# Fitting an antibody to a charged patch on a RelE-family toxin

How does a binder hold on to a surface that water already suits so well? This site on a type II toxin-antitoxin system mRNA interferase toxin (RelE/StbE family, from Verrucomicrobiota) mixes arginines, aspartates and histidines with a few nonpolar side chains. Burying a charged group costs it its water, so a binder has to offer something in return.

The target sequence: MSQATEIYSREFDSVFLKLPPRIRELVEAKIRDLGSHLADFPHRRLKGRSEYRLRAGDYRIIYEFDRARNILYLIAIGHRREVYR

The starting antibody Fv: VH: EVQLQESGPSLVKPSQTLSLTCSVTGDSITSEYWSWIRKFPGNKLEYMGYIDTSGEADYHPSLKSRISITRDTSKNQYYLQLNSVTTEDTATYYCARGGLDYWGQGTSVTVSS VL: DIVLTQSPATLSVTPGDSVSLSCRASQSISDFLHWYQQKSHESPRLLIKYASTLESGIPSRFSGSGSGTDFTLSINSVETEDFGMYFCQQSDDIPYTFGGGTKLEIK

The two are predicted to dock like this:
């Protein structure tokens, strides 16, 4: 189970870089864990959408992935009440 | 070589708490995530929940109010607690590694007066 | 929850026969479908992951196919050790769900 290639959207980066340092560290740890277990991670799909969500405290990370190529696409991040569109 | 073994009581009275232990050898419980699954009479399998590499757990929505999954990293064990059991909780309980590739042998639990 | 429907419920065959077991999902789950064997008094054993990838140590007479909602487990030339229960399981969305099983039994 090798670490996935992480590809970050501009939307993700714009929000992530403004987060408090402690939250950024938590988010990075959660993404690293997801990316090291991409094939057997307990993914949670957003209802009626193709994307998945990952919980990091009060924040949610919206992602997609390509299991065969071991690629993780970080699409968006935000507070649990505000990140869904 | 990953091996999992369930242990705990085979008989629990209604309204009590079912407590099970999964002992893991051949892998570190902090490097993977770990699940509990149960099989009811009649061969119905139900995924109960998991504990992740950081020690956080997530649960089947129907069990969330009465289930707890925890771990003790020094013993390389993780645990199931299921509160307020009824006869409908009678099942064989399995622990399994996160991708469900390695399972314990299962422990039969009967809930009866 | 995603419902998985397995058919037939029971399949009676003679050793040497080739068989196919069906699993149908209530919604598209892409290739996030896995197959398990469970013999009497044993725990489930992973056979096929992600619809078609054979798990290490599983005989090549087992194969899987399908995507979306319709999936098939095939056993080419059934052997006596193959009799037992077969379950499908989806990992597209937590909580994971399982099919009701197909019993493969000797005719």

Residues are numbered sequentially along each chain, without an antibody numbering scheme. All structures and outcomes here are computed, with each effect inferred by comparing predicted interfaces, and none is measured. Each variant is compared with the parent sequence, meaning the best design up to that point.

## The rim and the central loop

What does light Ser30Gln do? Computed binding goes up. This CDR-L1 serine has no steady contact with the target, whereas glutamine hydrogen bonds to target Tyr52. Its extra length probably lets it span the gap without adding a charge. The edit joins the parent sequence.

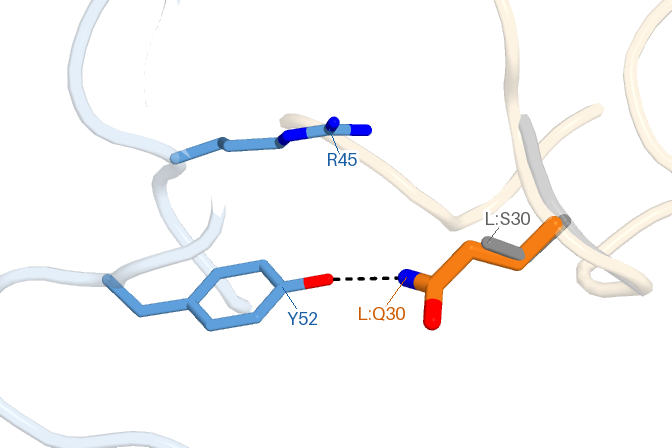
Light Ser30Gln beside target Arg45 and Tyr52, with the old side chain in gray, the new one in orange and target residues in blue. Throughout, dashed lines are the polar contacts of just the one model drawn; the text follows the consensus of the predictions, so the two can differ.

How do heavy Glu32Lys and heavy Tyr50Asn fare together? Computed binding goes down, and neither is kept. Glu32 in CDR-H1 sits near the like charge of target Asp40, but lysine forms no salt bridge there and only grazes target His37. In CDR-H2, Asn50 still meets target Pro42, and the heavy Ala57 backbone gains a hydrogen bond to target Arg55. A small amide may cover proline less well than a ring does, though either edit could be responsible.

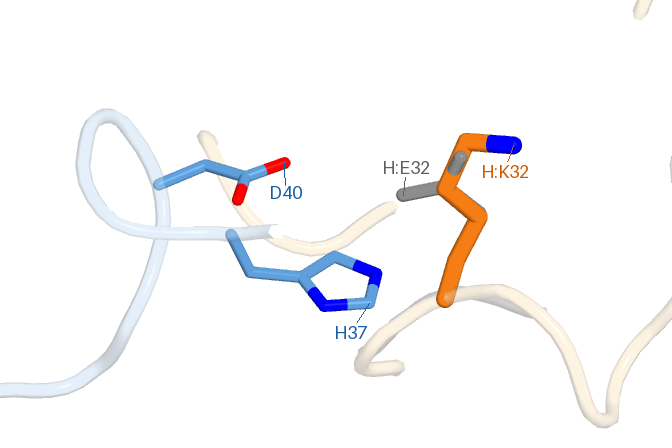
Heavy Glu32Lys with target His37 and Asp40.

What about light Tyr50Leu with light Ile94Phe? The pair lowers computed binding and is dropped. In CDR-L2, leucine lies against target Ala39 and Arg67, without tyrosine's hydrogen bond to the Ala39 backbone. In CDR-L3, Phe94 repeats isoleucine's packing on target Pro42 and Arg44 and its backbone bond to His43. Elsewhere, CDR-H2 gains contacts, while hydrogen bonds to target His37 and Tyr52 disappear. These scattered changes suggest a shifted fit, with no clear single cause.

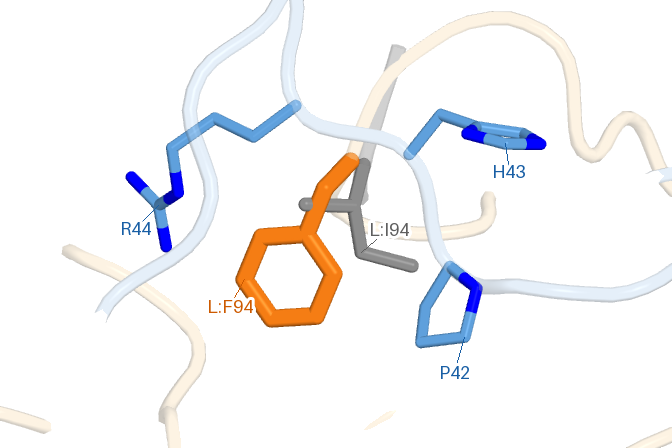
Light Ile94Phe with target Pro42, His43 and Arg44.

What happens with heavy Gly98Ile and light Asp93Thr? Computed binding rises, and both enter the parent sequence. Gly98 in CDR-H3 hardly reaches target Asp40, but isoleucine rests against Asp40 and Pro42. Thr93 keeps aspartate's packing on target Arg45 and the hydrogen bond to its backbone. Heavy Glu32 also no longer sits close to Asp40. Added nonpolar cover for the proline is a plausible explanation, although the edits are not tested apart.

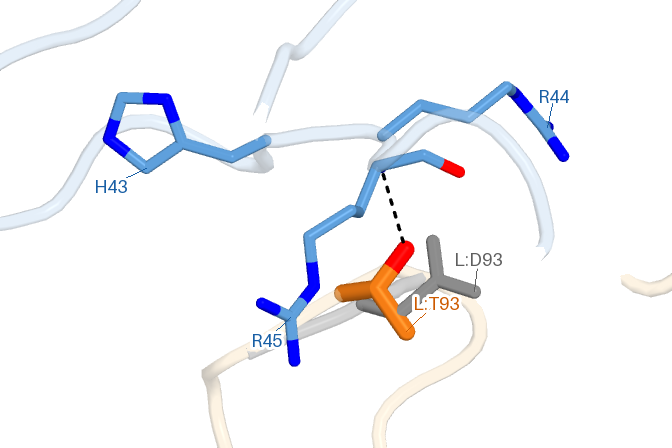
Light Asp93Thr with target His43, Arg44 and Arg45.

## The helix and the flanking arginines

Does heavy Thr53Ala make a difference? Computed binding holds about level, so the parent sequence stays. Alanine gives up this CDR-H2 threonine's hydrogen bond to Asp33 on the target helix, and heavy Ile98 loses its contact with target Asp40. The bond apparently earns little, perhaps because water can replace it.

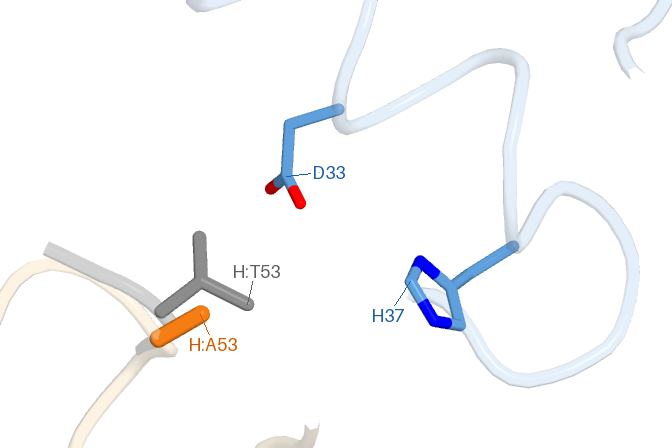
Heavy Thr53Ala with target Asp33 and His37.

Where do heavy Tyr33Phe and heavy Tyr50Arg lead? Computed binding falls sharply, and both are discarded. In the parent sequence, heavy Tyr33 in CDR-H1 hydrogen bonds to target Asp33 and packs against Asp33, Phe41 and Pro42, while heavy Tyr50 also leans on Pro42. The variant has no reliable predicted placement, so its contacts cannot be read. Chemically, phenylalanine lacks the bonding hydroxyl, and arginine brings a charge to a nonpolar contact.

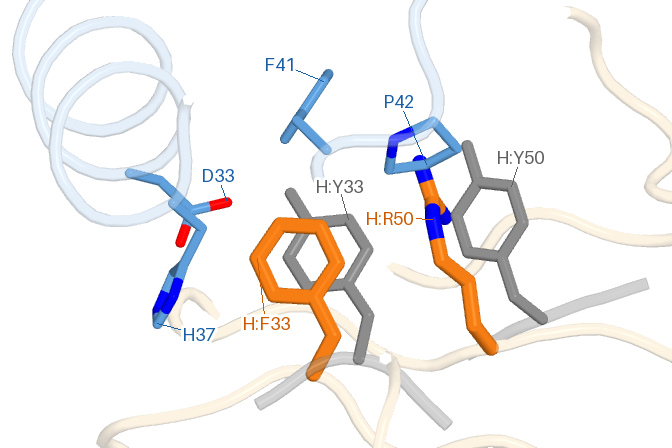
Heavy Tyr33Phe and heavy Tyr50Arg with target Asp33, His37, Phe41 and Pro42.

And heavy Thr53Lys with light Tyr50Phe? Computed binding goes up, and both are carried forward. Lysine turns the hydrogen bond with target Asp33 into a salt bridge. Light Phe50 loses the bond to the target Ala39 backbone but packs against Ala39 and Arg67. Heavy Tyr33 picks up target His37, while heavy Ser31 and Ile98 let go of His37 and Asp40, respectively. The new charge pair may explain the gain, but the phenylalanine could contribute too.

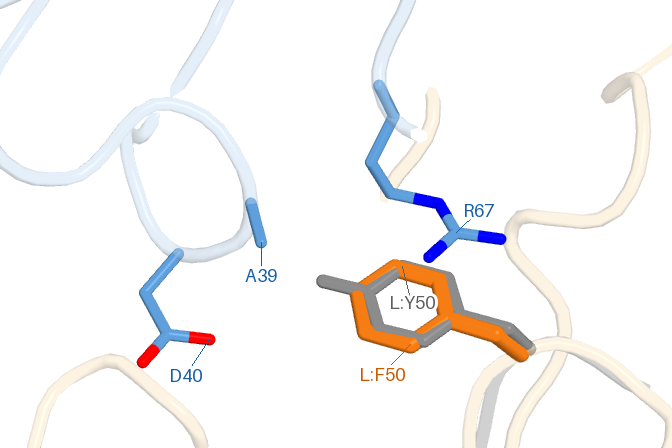
Light Tyr50Phe with target Ala39, Asp40 and Arg67.

What comes of heavy Asp58Pro? It brings computed binding down and is left out. This CDR-H2 aspartate forms a salt bridge with target Arg44, whereas proline makes no lasting target contact. The lost charge pair is the simplest explanation, though proline may also strain the backbone.

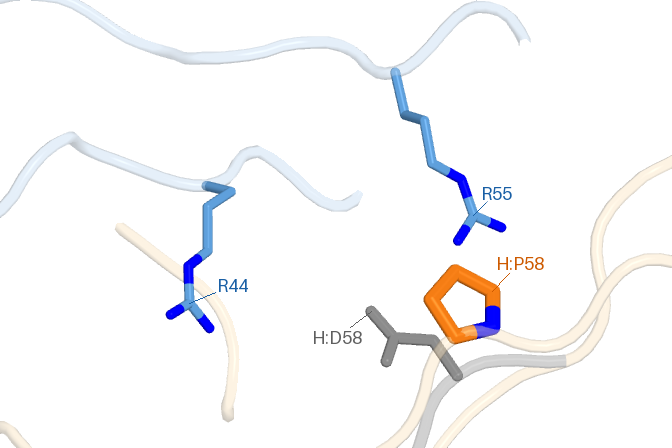
Heavy Asp58Pro with target Arg44 and Arg55.

How about heavy Lys53Asn with light Gln30Asp? Computed binding drops, and the parent sequence is unchanged. Asparagine reduces the salt bridge with target Asp33 to a neutral hydrogen bond. The shorter light Asp30 loses the bond to target Tyr52 and only brushes Arg45, despite their opposite charges. Both edits undo contacts that arrived with earlier gains, so both may contribute.

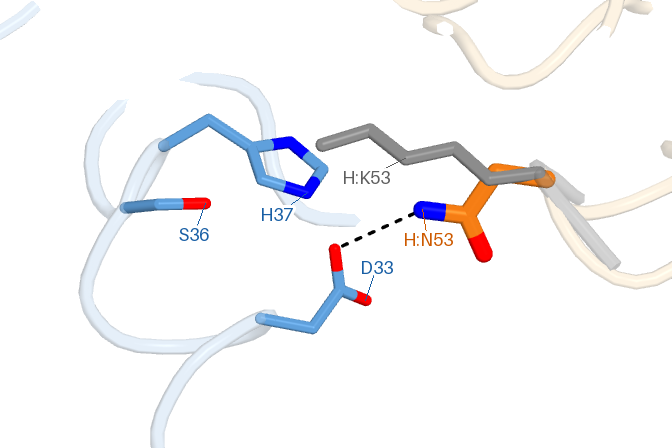
Heavy Lys53Asn with target Asp33, Ser36 and His37.

## The surface around target Pro42 and its charged neighbors

What does heavy Tyr33His do alone? Computed binding declines, so tyrosine stays. Histidine keeps the packing on target His37 and Pro42 but loses Phe41 and the hydrogen bond to Asp33. A new contact between heavy Lys53 and target His37 does not make up the difference. Tyrosine's longer ring and hydroxyl seem able to serve helix and loop at once.

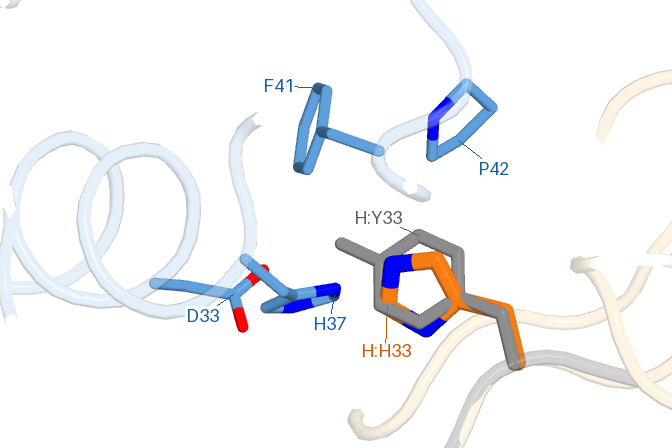
Heavy Tyr33His with target Asp33, His37, Phe41 and Pro42.

What follows from heavy Tyr33Lys with heavy Asp58Leu? Computed binding goes down steeply, and the variant is set aside. It yields no dependable bound arrangement. Lysine removes the ring that lies against target His37, Phe41 and Pro42, and leucine cannot form a salt bridge with Arg44. Disturbing both sites may be more than the interface can absorb.

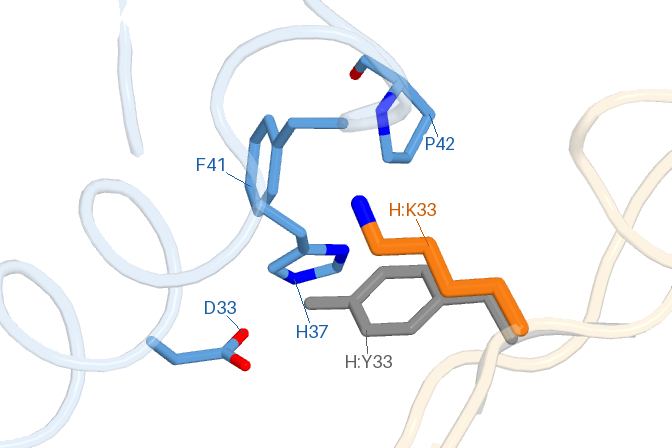
Heavy Tyr33Lys, laid onto the parent sequence's pose, with target Asp33, His37, Phe41 and Pro42.

How does heavy Tyr33Asn pair with light Asp31Tyr? There is a large drop in computed binding, and neither edit is retained. The antibody's position on the target is again uncertain. Asparagine offers much less packing surface than tyrosine, and the CDR-L1 edit removes the acid that pairs with target Arg67. Their separate costs are unknown.

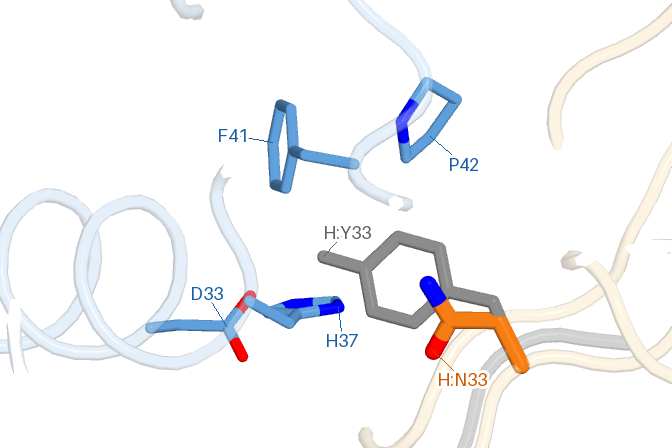
Heavy Tyr33Asn, laid onto the parent sequence's pose, with target Asp33, His37, Phe41 and Pro42.

What of heavy Tyr33Leu with light Tyr96His? Computed binding ends up far lower, and the pair is rejected. Leucine packs against target His37 and Phe41 but loses Pro42 and the bond to Asp33. In CDR-L3, His96 meets Pro42, which the tyrosine only skims, while light Phe32 loses target Arg67. Nonpolar bulk alone seems a poor substitute for heavy Tyr33, although the histidine may share the blame.

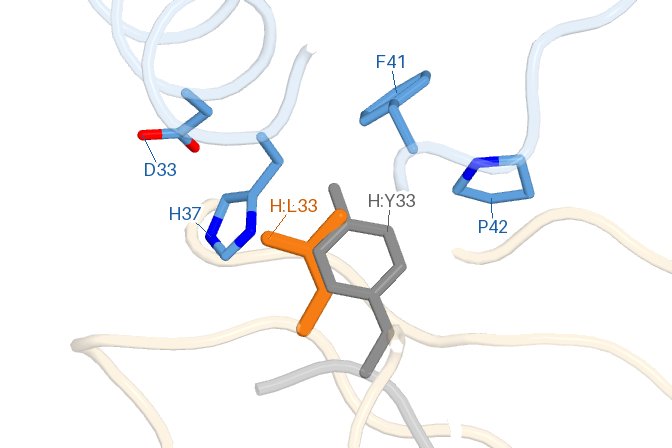
Heavy Tyr33Leu with target Asp33, His37, Phe41 and Pro42.

What if heavy Tyr50Gln comes with light Asp31Phe? Computed binding falls a long way, leaving the parent sequence in place. No trustworthy complex emerges. Glutamine takes away a ring that covers target Pro42, and phenylalanine removes the charge that pairs with Arg67. Either loss could matter.

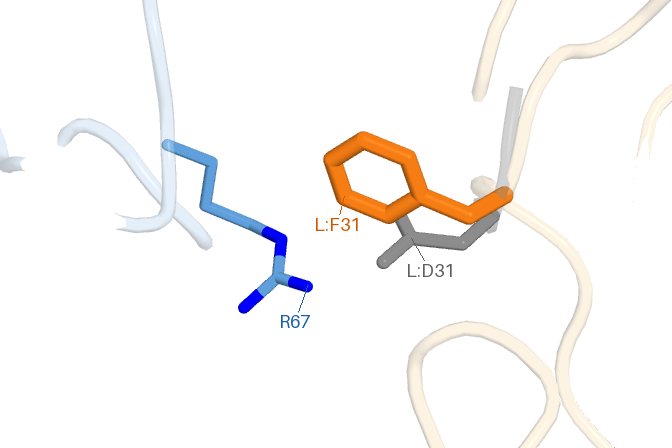
Light Asp31Phe, laid onto the parent sequence's pose, with target Arg67.

How do heavy Asp58Glu and light Tyr96Lys fare? Computed binding goes down, and neither is adopted. Glutamate keeps the charge yet scarcely contacts target Arg44, suggesting that this salt bridge depends on length too. Lys96, like the tyrosine before it, only grazes target Asp40. Heavy Lys53 gains a hydrogen bond to target Ser36 and light Ile94 gains packing on His43, but light Phe32 loses Arg67. The two edits' shares remain unresolved.

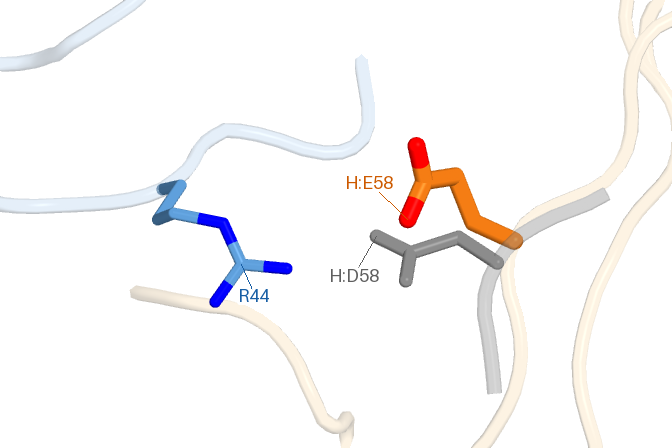
Heavy Asp58Glu with target Arg44.

## What this target asks of a binder

The best design carries heavy Thr53Lys and Gly98Ile with light Ser30Gln, Tyr50Phe and Asp93Thr. Its computed binding is far above the starting antibody's, and its interface is predicted with confidence.

Its sequence: VH: EVQLQESGPSLVKPSQTLSLTCSVTGDSITSEYWSWIRKFPGNKLEYMGYIDKSGEADYHPSLKSRISITRDTSKNQYYLQLNSVTTEDTATYYCARIGLDYWGQGTSVTVSS VL: DIVLTQSPATLSVTPGDSVSLSCRASQSIQDFLHWYQQKSHESPRLLIKFASTLESGIPSRFSGSGSGTDFTLSINSVETEDFGMYFCQQSDTIPYTFGGGTKLEIK

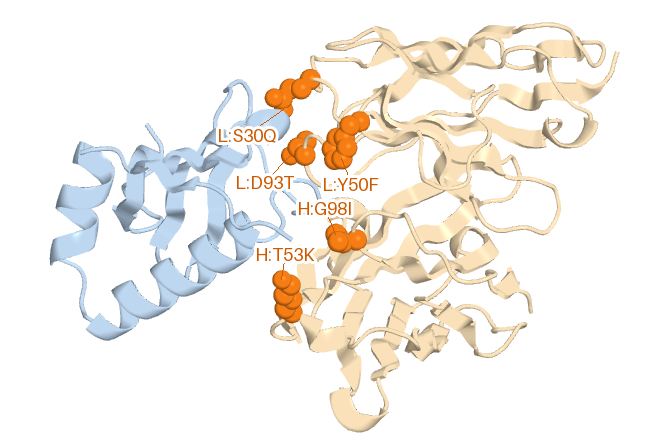
The whole final complex, with the target in pale blue, the binder in pale orange and the side chains that differ from the start as orange spheres.

The predictions favor nonpolar cover for target Pro42, supplied by heavy Tyr33, Tyr50 and Ile98 and light Ile94. Heavy position 33 suits tyrosine, which packs on the target while bonding to its Asp33. Light Phe32 and Phe50 add rings against target Phe65, Arg67 and Ala39.

Around that center, the favored design pairs opposite charges: heavy Lys53 with target Asp33, heavy Asp58 with Arg44, light Asp31 with Arg67, and light Asp92 with Arg45. Neutral polar groups complete the rim, with light Gln30 reaching target Tyr52 and light Thr93 bonding to the Arg45 backbone.

The predictions argue against replacing heavy Tyr33 or Asp58, and against assuming that any nearby opposite charge will form a salt bridge. Changing heavy Tyr50 or light Asp31 also looks risky, though that evidence comes only from paired edits.